Mutations in a nanobody against BLOC-1 subunit 1

The surface covered by this nanobody was helical and largely polar, with serines, asparagines, glutamines and aspartates interspersed with leucines and aromatic rings. It belonged to biogenesis of lysosome-related organelles complex 1 (BLOC-1) subunit 1, from the fungal family Cordycipitaceae. All structures and binding outcomes here were computed, not measured.

The target sequence, possibly a single domain of the protein: MSGKVPPERMAELRRGSKLRQRLQEEIEDATQSVHSTEDNIRYHYQQLSYIQAYEVDPVKRHRDMAYWQSNINQLQAQMTTLQHRLSVAVQDLRDFEEATAEISERAGRDEQT

The starting nanobody: QWQLVESGGGLVQAGGSLRLSCTASGFTLRLYGVGWYRQTAGNEREWVAFIDLLGNPKYADSVKGRFTISRDNAKNTVYLQMNSLKPEDTAVYYCAAVLNFNPDRPSYWGQGTPVTVSS

Modelled complex:
């Protein structure tokens, strides 16, 4: 924030600061959710590996592996949604930063005229 | 945004009952095991109950026979039915998404709901 900013400009900057903070919080939340989903996918693959190694009944092995694989497919779909949400939030923050820089540059140019 | 929201806490007399709910939004809770934990002031969180992806429950010894954990995957919700409540059950109750039966490392926490059991 620059010093001696008019009150109406301060209000505009404060609204922008709240938006930036909300976008940063969205990025942090999506990142944490991605990590949690990665861990759960890894856990599910460990279960598949265990069944493949130790379940001797071929009918039961096939059924149980199908169950865990179906869960993995759903977790992978969840991951795709989370990665899209993260990508959008990152791009929104980038767009916000570009727009903010352009507004500041435009305001400086107007003051020199 | 992922959230786990606990509800159903409150004040109840000893011997009474409460039903806690843990509802997920932003993710599919059925793909996780779910644990209930409780915390009194100045102490670490204590595991209370767990339900796995297949619906199999486990309980801490201090609550066996009094508490019942269940899940309703259609509502993206897990419940803790607490019967025969004692003053010692007074705590803030938290739910958490849990990858396995490991009470020391839940993957995602709720915000908590307070329960007070008066004598």
């Amino acid at each position: 924030m620059s010093g001696k900013v008019p009150p109406e400009r301060m209000a505009e900057l404060r609204r922008g600061s709240k938006l930036r903070q909300r976008l940063q919080e969205e990025i942090e939340d999506a990142t944490q959710s991605v990590h949690s989903t990665e861990d759960n996918i890894r856990y599910h693959y460990q279960q598949l590996s265990y069944i493949q190694a130790y379940e001797v009944d071929p009918v039961k092995r096939h059924r149980d592996m199908a169950y865990w694989q179906s869960n993995i497919n759903q977790l992978q779909a969840q991951m795709t949604t989370l990665q899209h949400r993260l990508s959008v939030a990152v791009q929104d923050l980038r767009d916000f930063e570009e727009a903010t820089a352009e507004i500041s540059e435009r305001a400086g140019r107007d003051e020199q005229t | 945004q992922w959230q786990l929201v606990e509800s159903g806490g409150g004040l109840v007399q000893a011997g009474g009952s409460l039903r806690l709910s843990c509802t997920a939004s932003g993710f599919t809770l059925r793909l996780y095991g779910v644990g209930w934990y409780r915390q009194t002031a100045g102490n670490e969180r204590e595991w209370v109950a767990f339900i796995d992806l297949l619906g199999n429950p486990k309980y801490a010894d201090s609550v066996k026979g009094r508490f019942t954990i269940s899940r309703d995957n259609a509502k993206n919700t897990v419940y803790l039915q607490m019967n025969s409540l004692k003053p010692e059950d007074t705590a803030v109750y938290y739910c958490a998404a849990v990858l396995n039966f490991n009470p020391d490392r839940p993957s995602y926490w709720g915000q908590g709901t307070p329960v007070t059991v008066s004598s």

We will number residues sequentially along each chain, without an antibody numbering scheme. At the start, the binder's CDR1 placed R30 against target Q74, L31 against N40, N71, Q74 and L75, and Y32 against N40. In CDR2, L54 rested on target Y67. In CDR3, L99 met target D39 and N40, and N100 met Y43. The framework contributed W2, which lay against target S33 and L82.

Each mutant was compared with the parent sequence, meaning the best design up to that point, and a mutation was carried forward only if it improved predicted binding.

1. F27Y, in CDR1, was predicted to impair binding. The binder's phenylalanine had no consistent contact with the target, yet adding a hydroxyl left the mutant without a reliable pose. The contacts did not explain this, although the ring may have helped to support the loop from within.

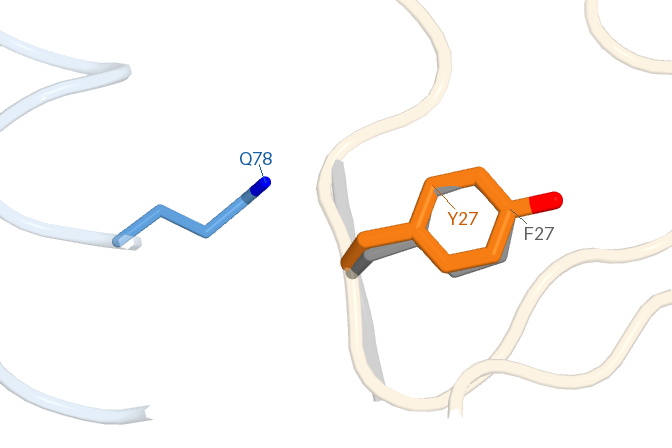
F27Y laid onto the parent's pose near target Q78, with the old side chain in gray, the new one in orange and target residues in blue. In every panel, a dashed line is a polar contact in that particular model; the description keeps to bonds found in a majority of the models.

2. With L53F, in CDR2, predicted binding was weaker. The leucine had only grazed target H44, Y67 and W68. A phenylalanine can stack against rings like these, but this mutant could not be placed with confidence, so perhaps the larger, more rigid side chain did not fit among them.

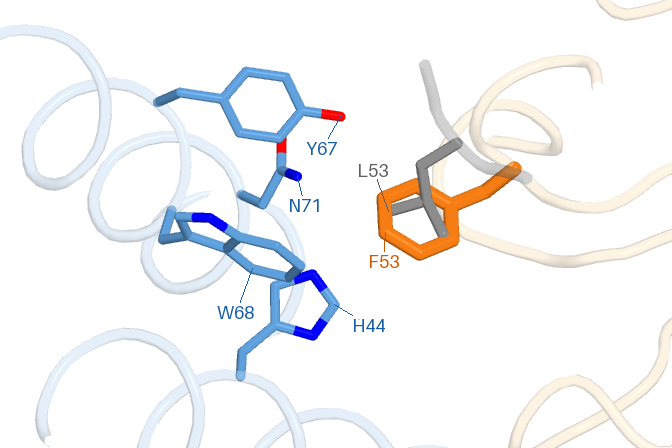
L53F beside target H44, Y67, W68 and N71.

3. Predicted affinity decreased with L31F, in CDR1. This leucine had done double duty, hydrogen-bonding through its backbone to target N40 while nestling against N71, Q74 and L75. No dependable pose emerged with phenylalanine, which suggested that the site needed a particular size and shape as well as a hydrophobic group.

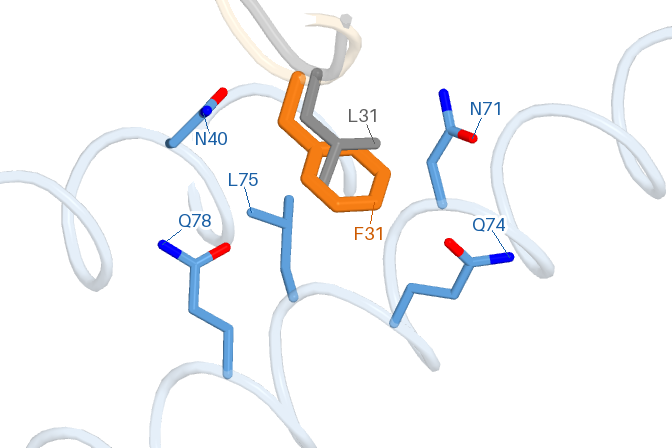
L31F among target N40, N71, Q74, L75 and Q78.

4. Next door, Y32I reduced predicted binding. The binder's tyrosine had lain against target N40, and with isoleucine the binding mode became uncertain. A flat ring can cover an asparagine amide, and the shorter, branched side chain was plausibly a poor substitute.

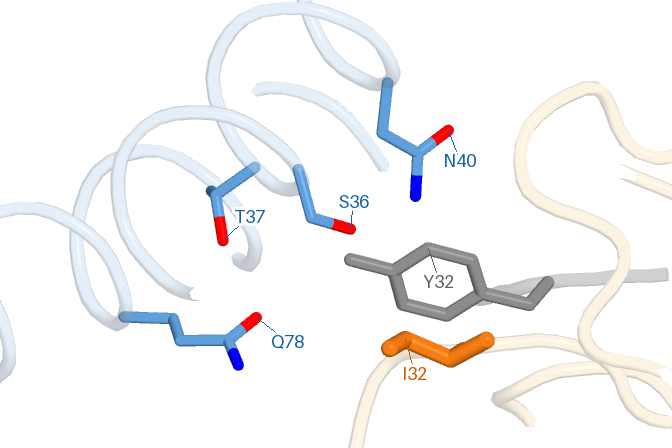
Y32I with target S36, T37, N40 and Q78.

5. Back at binder position 27, F27H gave weaker predicted binding. There was no lasting target contact to lose, but again the complex could not be modelled reliably. Histidine and tyrosine are both more polar than phenylalanine, so we might infer that CDR1 needed a nonpolar ring here to hold its shape.

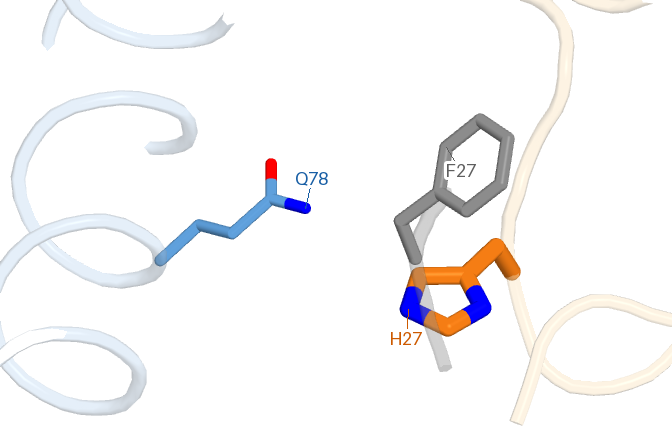
F27H laid onto the parent's pose, near target Q78.

6. L54R, in CDR2, was predicted to improve binding, and this mutant became the parent sequence. The leucine had rested on target Y67, whereas the arginine only brushed Y67 and W68, so these contacts did not account for the gain. Possibly a flexible, charged side chain suited the surroundings better than a hydrophobic one.

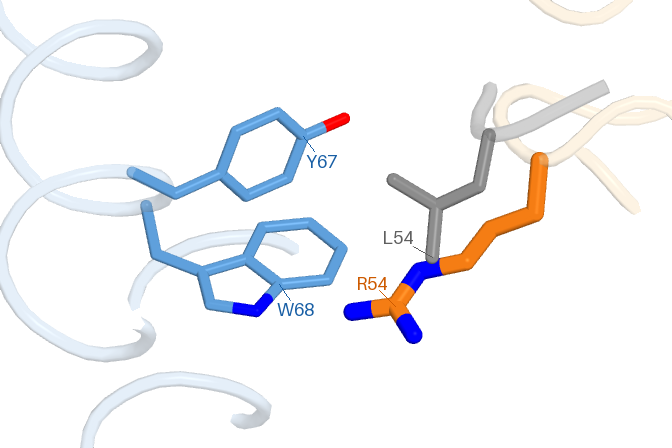
L54R next to target Y67 and W68.

7. Predicted affinity increased with F101N, in CDR3, which joined L54R in the parent sequence. The phenylalanine had leaned on target Y43. Asparagine kept that contact and added a hydrogen bond to the same residue. Tyrosine offers both a ring and a hydroxyl, and the small amide probably made better use of that mixed character.

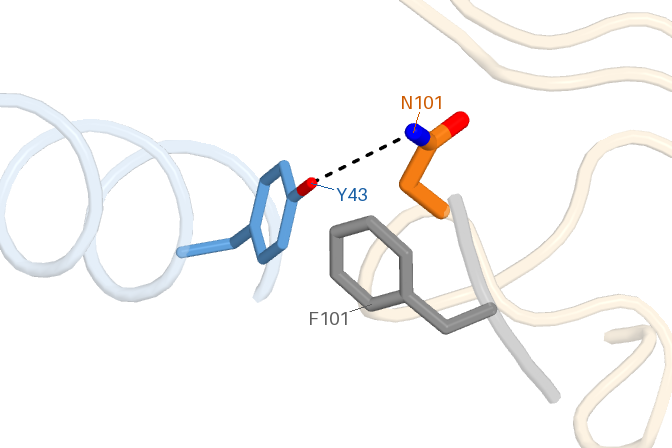
F101N at target Y43, with the old binder laid onto the new pose.

8. L53T, in CDR2, reduced predicted binding. In the current parent sequence, the leucine sat against target Y43 and W68. Threonine gave up that packing and made a backbone hydrogen bond to Y67, apparently an inadequate exchange. Taken with L53F, this pointed to a preference for a medium-sized aliphatic side chain.

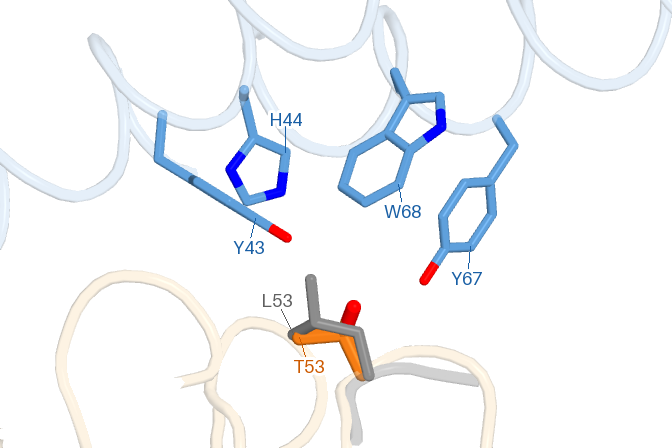
L53T among target Y43, H44, Y67 and W68.

9. Predicted binding was far weaker with L31K, in CDR1. The leucine had held its backbone hydrogen bond to target N40 and fitted against N71 and L75, while the lysine mutant had no trustworthy pose. Partly burying a charge beside target L75 would be costly, a likely reason for the size of the loss.

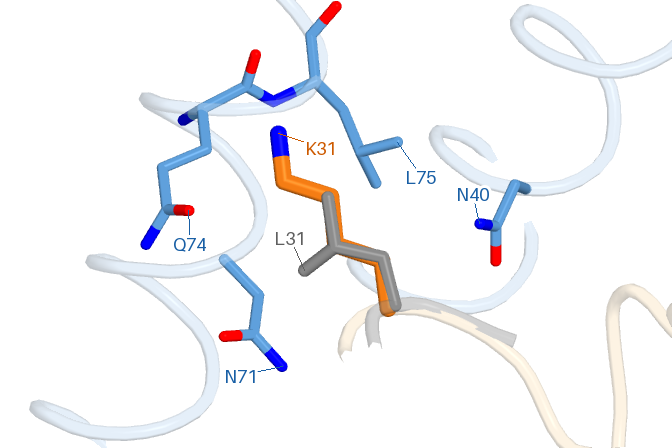
L31K laid onto the parent's pose, with target N40, N71, Q74 and L75.

10. S107A, in CDR3, left predicted binding essentially unchanged, so the parent sequence kept its serine. That residue had made only glancing contact with target Q32 and S36, and alanine formed a backbone hydrogen bond to Q32. The serine hydroxyl seemed dispensable in this setting, and the new bond brought no net benefit.

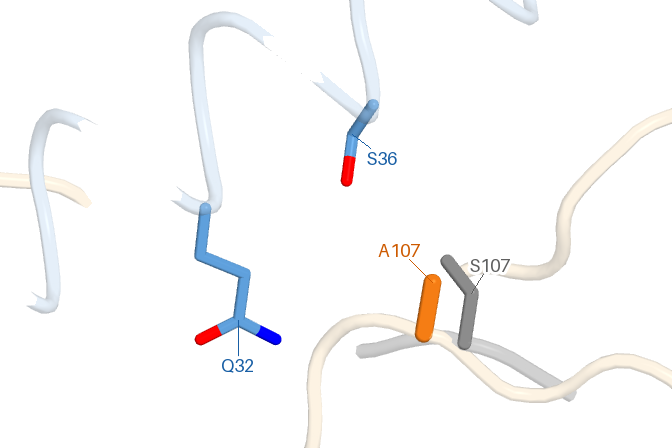
S107A near target Q32 and S36.

11. R54F, in CDR2, was predicted to impair binding. In the model of the current parent sequence, the arginine formed a salt bridge with target D64 and lay against Y67. Phenylalanine contacted Y67 and W68, and elsewhere binder Y108 gained a hydrogen bond to target D29, but the salt bridge was gone. Neither leucine nor phenylalanine can pair with an aspartate, which may be why arginine outranked both.

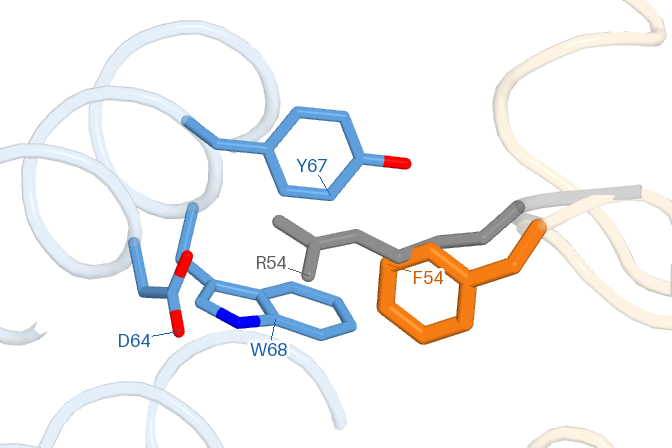
R54F with target D64, Y67 and W68.

12. With S107T, predicted affinity stayed about the same, and the mutation was not kept. Threonine hydrogen-bonded to target S36, where the binder's serine had merely skimmed Q32 and S36. As with alanine, an extra hydrogen bond did not improve the ranking, perhaps because polar groups must give up bonds to water in order to pair.

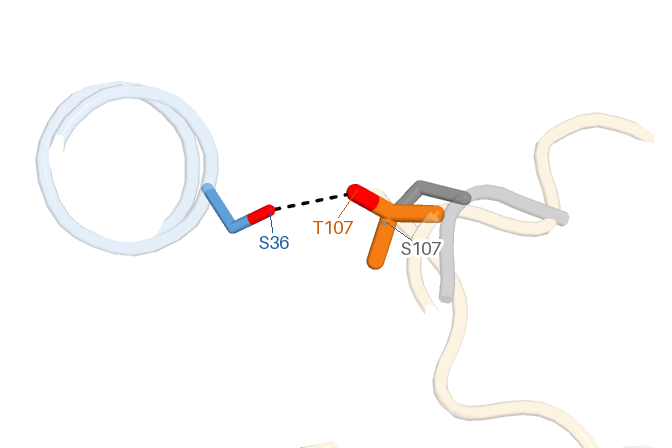
S107T beside target S36.

13. R30Y, in CDR1, decreased predicted affinity. The arginine had hydrogen-bonded to target N71 and Q74. Tyrosine bonded to Y67 and N71 and pressed against Y67, but the Q74 bond was lost and the nanobody sat differently. The long arginine may have helped to set the binder's position along this helix.

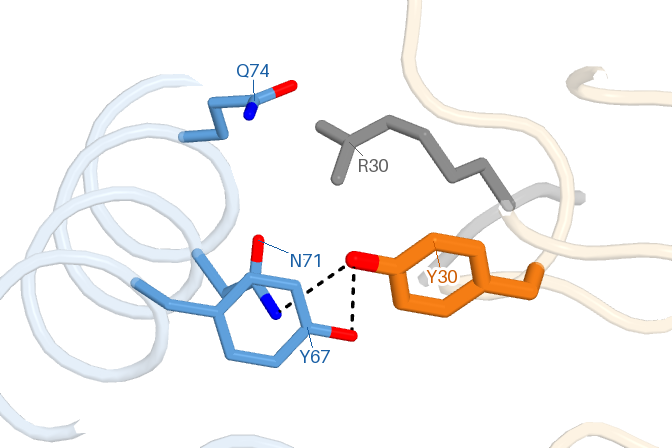
R30Y with target Y67, N71 and Q74.

14. T28S, also in CDR1, was predicted to impair binding severely. The threonine had scarcely reached target Q78, yet removing a single methyl group left no convincing pose. So slight a contact could not explain so large an effect, and one possibility is that the branched side chain steadied the loop.

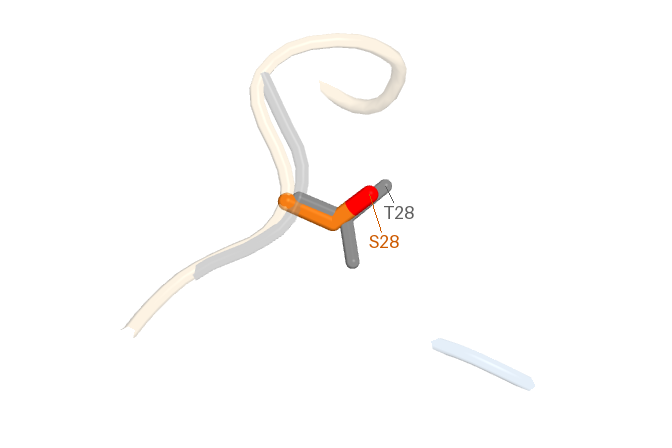
T28S laid onto the parent's pose, with no target residue close enough to be drawn.

15. Predicted binding was greatly reduced by N100I, in CDR3. The asparagine had sat against target Y43, and the isoleucine mutant could not be positioned with any certainty. An aromatic neighbour did not guarantee a welcome for a hydrophobic residue. The loop may have depended on asparagine's polarity, or on backbone conformations that isoleucine adopts poorly.

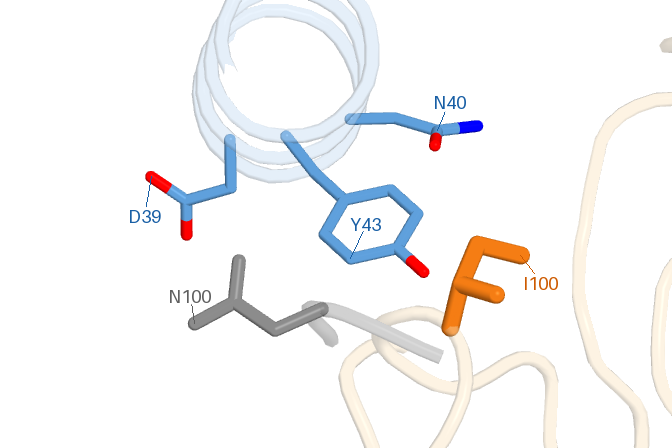
N100I near target D39, N40 and Y43.

16. Predicted affinity decreased sharply with R30E, a charge reversal in CDR1. The arginine's hydrogen bonds to target N71 and Q74 both disappeared, and in an altered pose the glutamate bonded to Y67 and lay against it. Unlike arginine and tyrosine, a charged glutamate side chain cannot donate hydrogen bonds, which might explain why it fared worst of these residues.

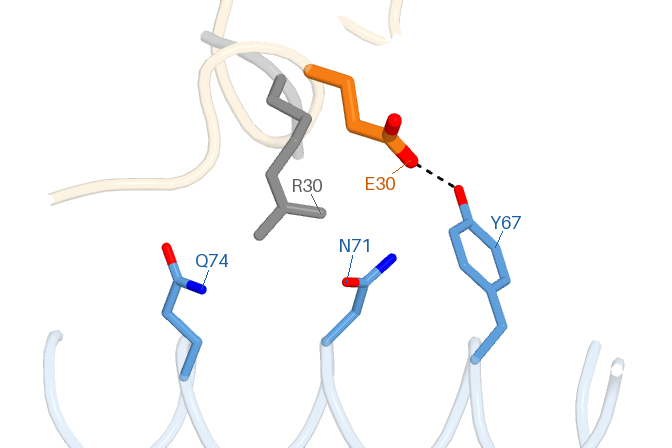
R30E with target Y67, N71 and Q74.

17. Y108I, in CDR3, made no appreciable difference to predicted binding and was not carried forward. The tyrosine had rested on target Q32, while isoleucine only grazed S36. Meanwhile, binder L99 gained packing against target S36 and binder W2 lost it. These small shifts may have roughly cancelled.

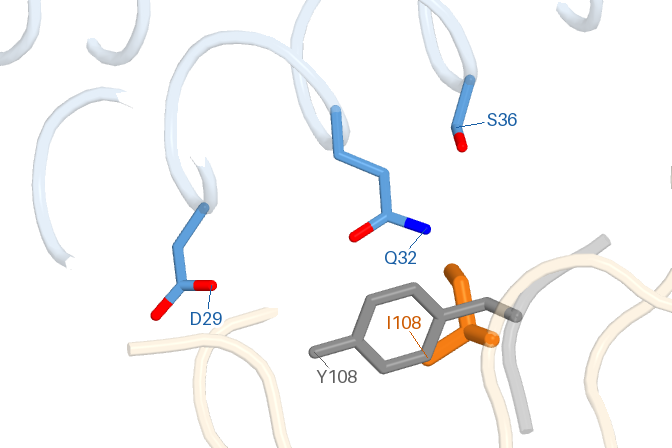
Y108I near target D29, Q32 and S36.

18. With L99P, in CDR3, predicted binding was stronger, and the mutation entered the parent sequence. The leucine had contacted target D39, and proline lay against both D39 and N40. Further along the loop, binder S107 settled against target S36 and binder Y108 gained a hydrogen bond to target D29, although binder N101 lost its bond to target Y43. Proline restricts the backbone, so it may have favored a loop shape that fitted the helix better overall.

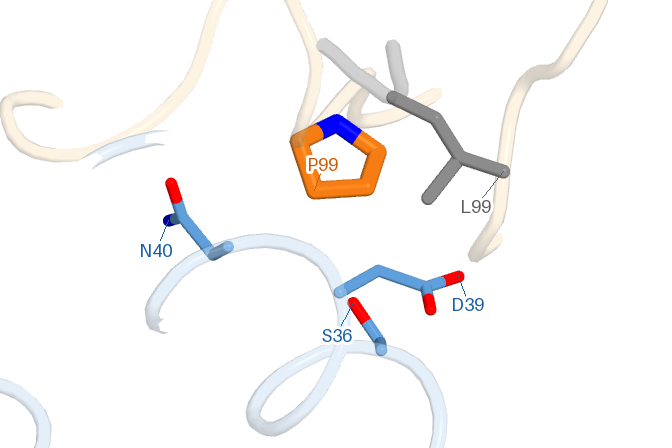
L99P beside target S36, D39 and N40.

The best design of the series carried L54R, L99P and F101N. Its predicted binding was far stronger than that of the starting nanobody, and its interface was modelled with moderate confidence.

Its sequence: QWQLVESGGGLVQAGGSLRLSCTASGFTLRLYGVGWYRQTAGNEREWVAFIDLRGNPKYADSVKGRFTISRDNAKNTVYLQMNSLKPEDTAVYYCAAVPNNNPDRPSYWGQGTPVTVSS

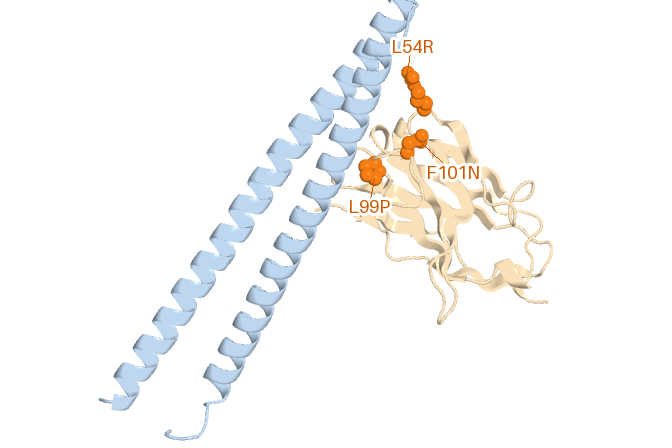
The whole final complex, with the target in pale blue, the binder in pale orange and the side chains changed by L54R, L99P and F101N as orange spheres.

So what did this target want from a binder? In CDR1, the predictions favored a long hydrogen-bond donor, R30, reaching target N71 and Q74. They also favored an aliphatic L31 against target N71 and L75, with its backbone bonded to N40, and an aromatic Y32, which in the final model covered target N40 and bonded to Q78. In CDR2, they preferred a medium-sized hydrophobic residue, L53, against target W68, and a positive one, R54, on target Y67. That arginine's salt bridge to target D64 appeared in only some models and was absent from the final one.

In CDR3, the predictions favored a rigid P99 over target D39 and N40, and small amides, N100 and N101, around target Y43. Binder positions 107 and 108, facing target D29, Q32 and S36, tolerated the substitutions tried. Framework W2 lay across target S33, S36, Q78 and L82, but was never varied.

The predictions argued against a ring or a positive charge at binder position 31, an acid or a ring at 30, a bulkier or a smaller polar residue at 53, and hydrophobic side chains at 54, 100 and 101, despite the aromatic target residues nearby. They also favored leaving binder F27 and T28 alone, since changing either weakened predicted binding even though they made little or no contact with the target.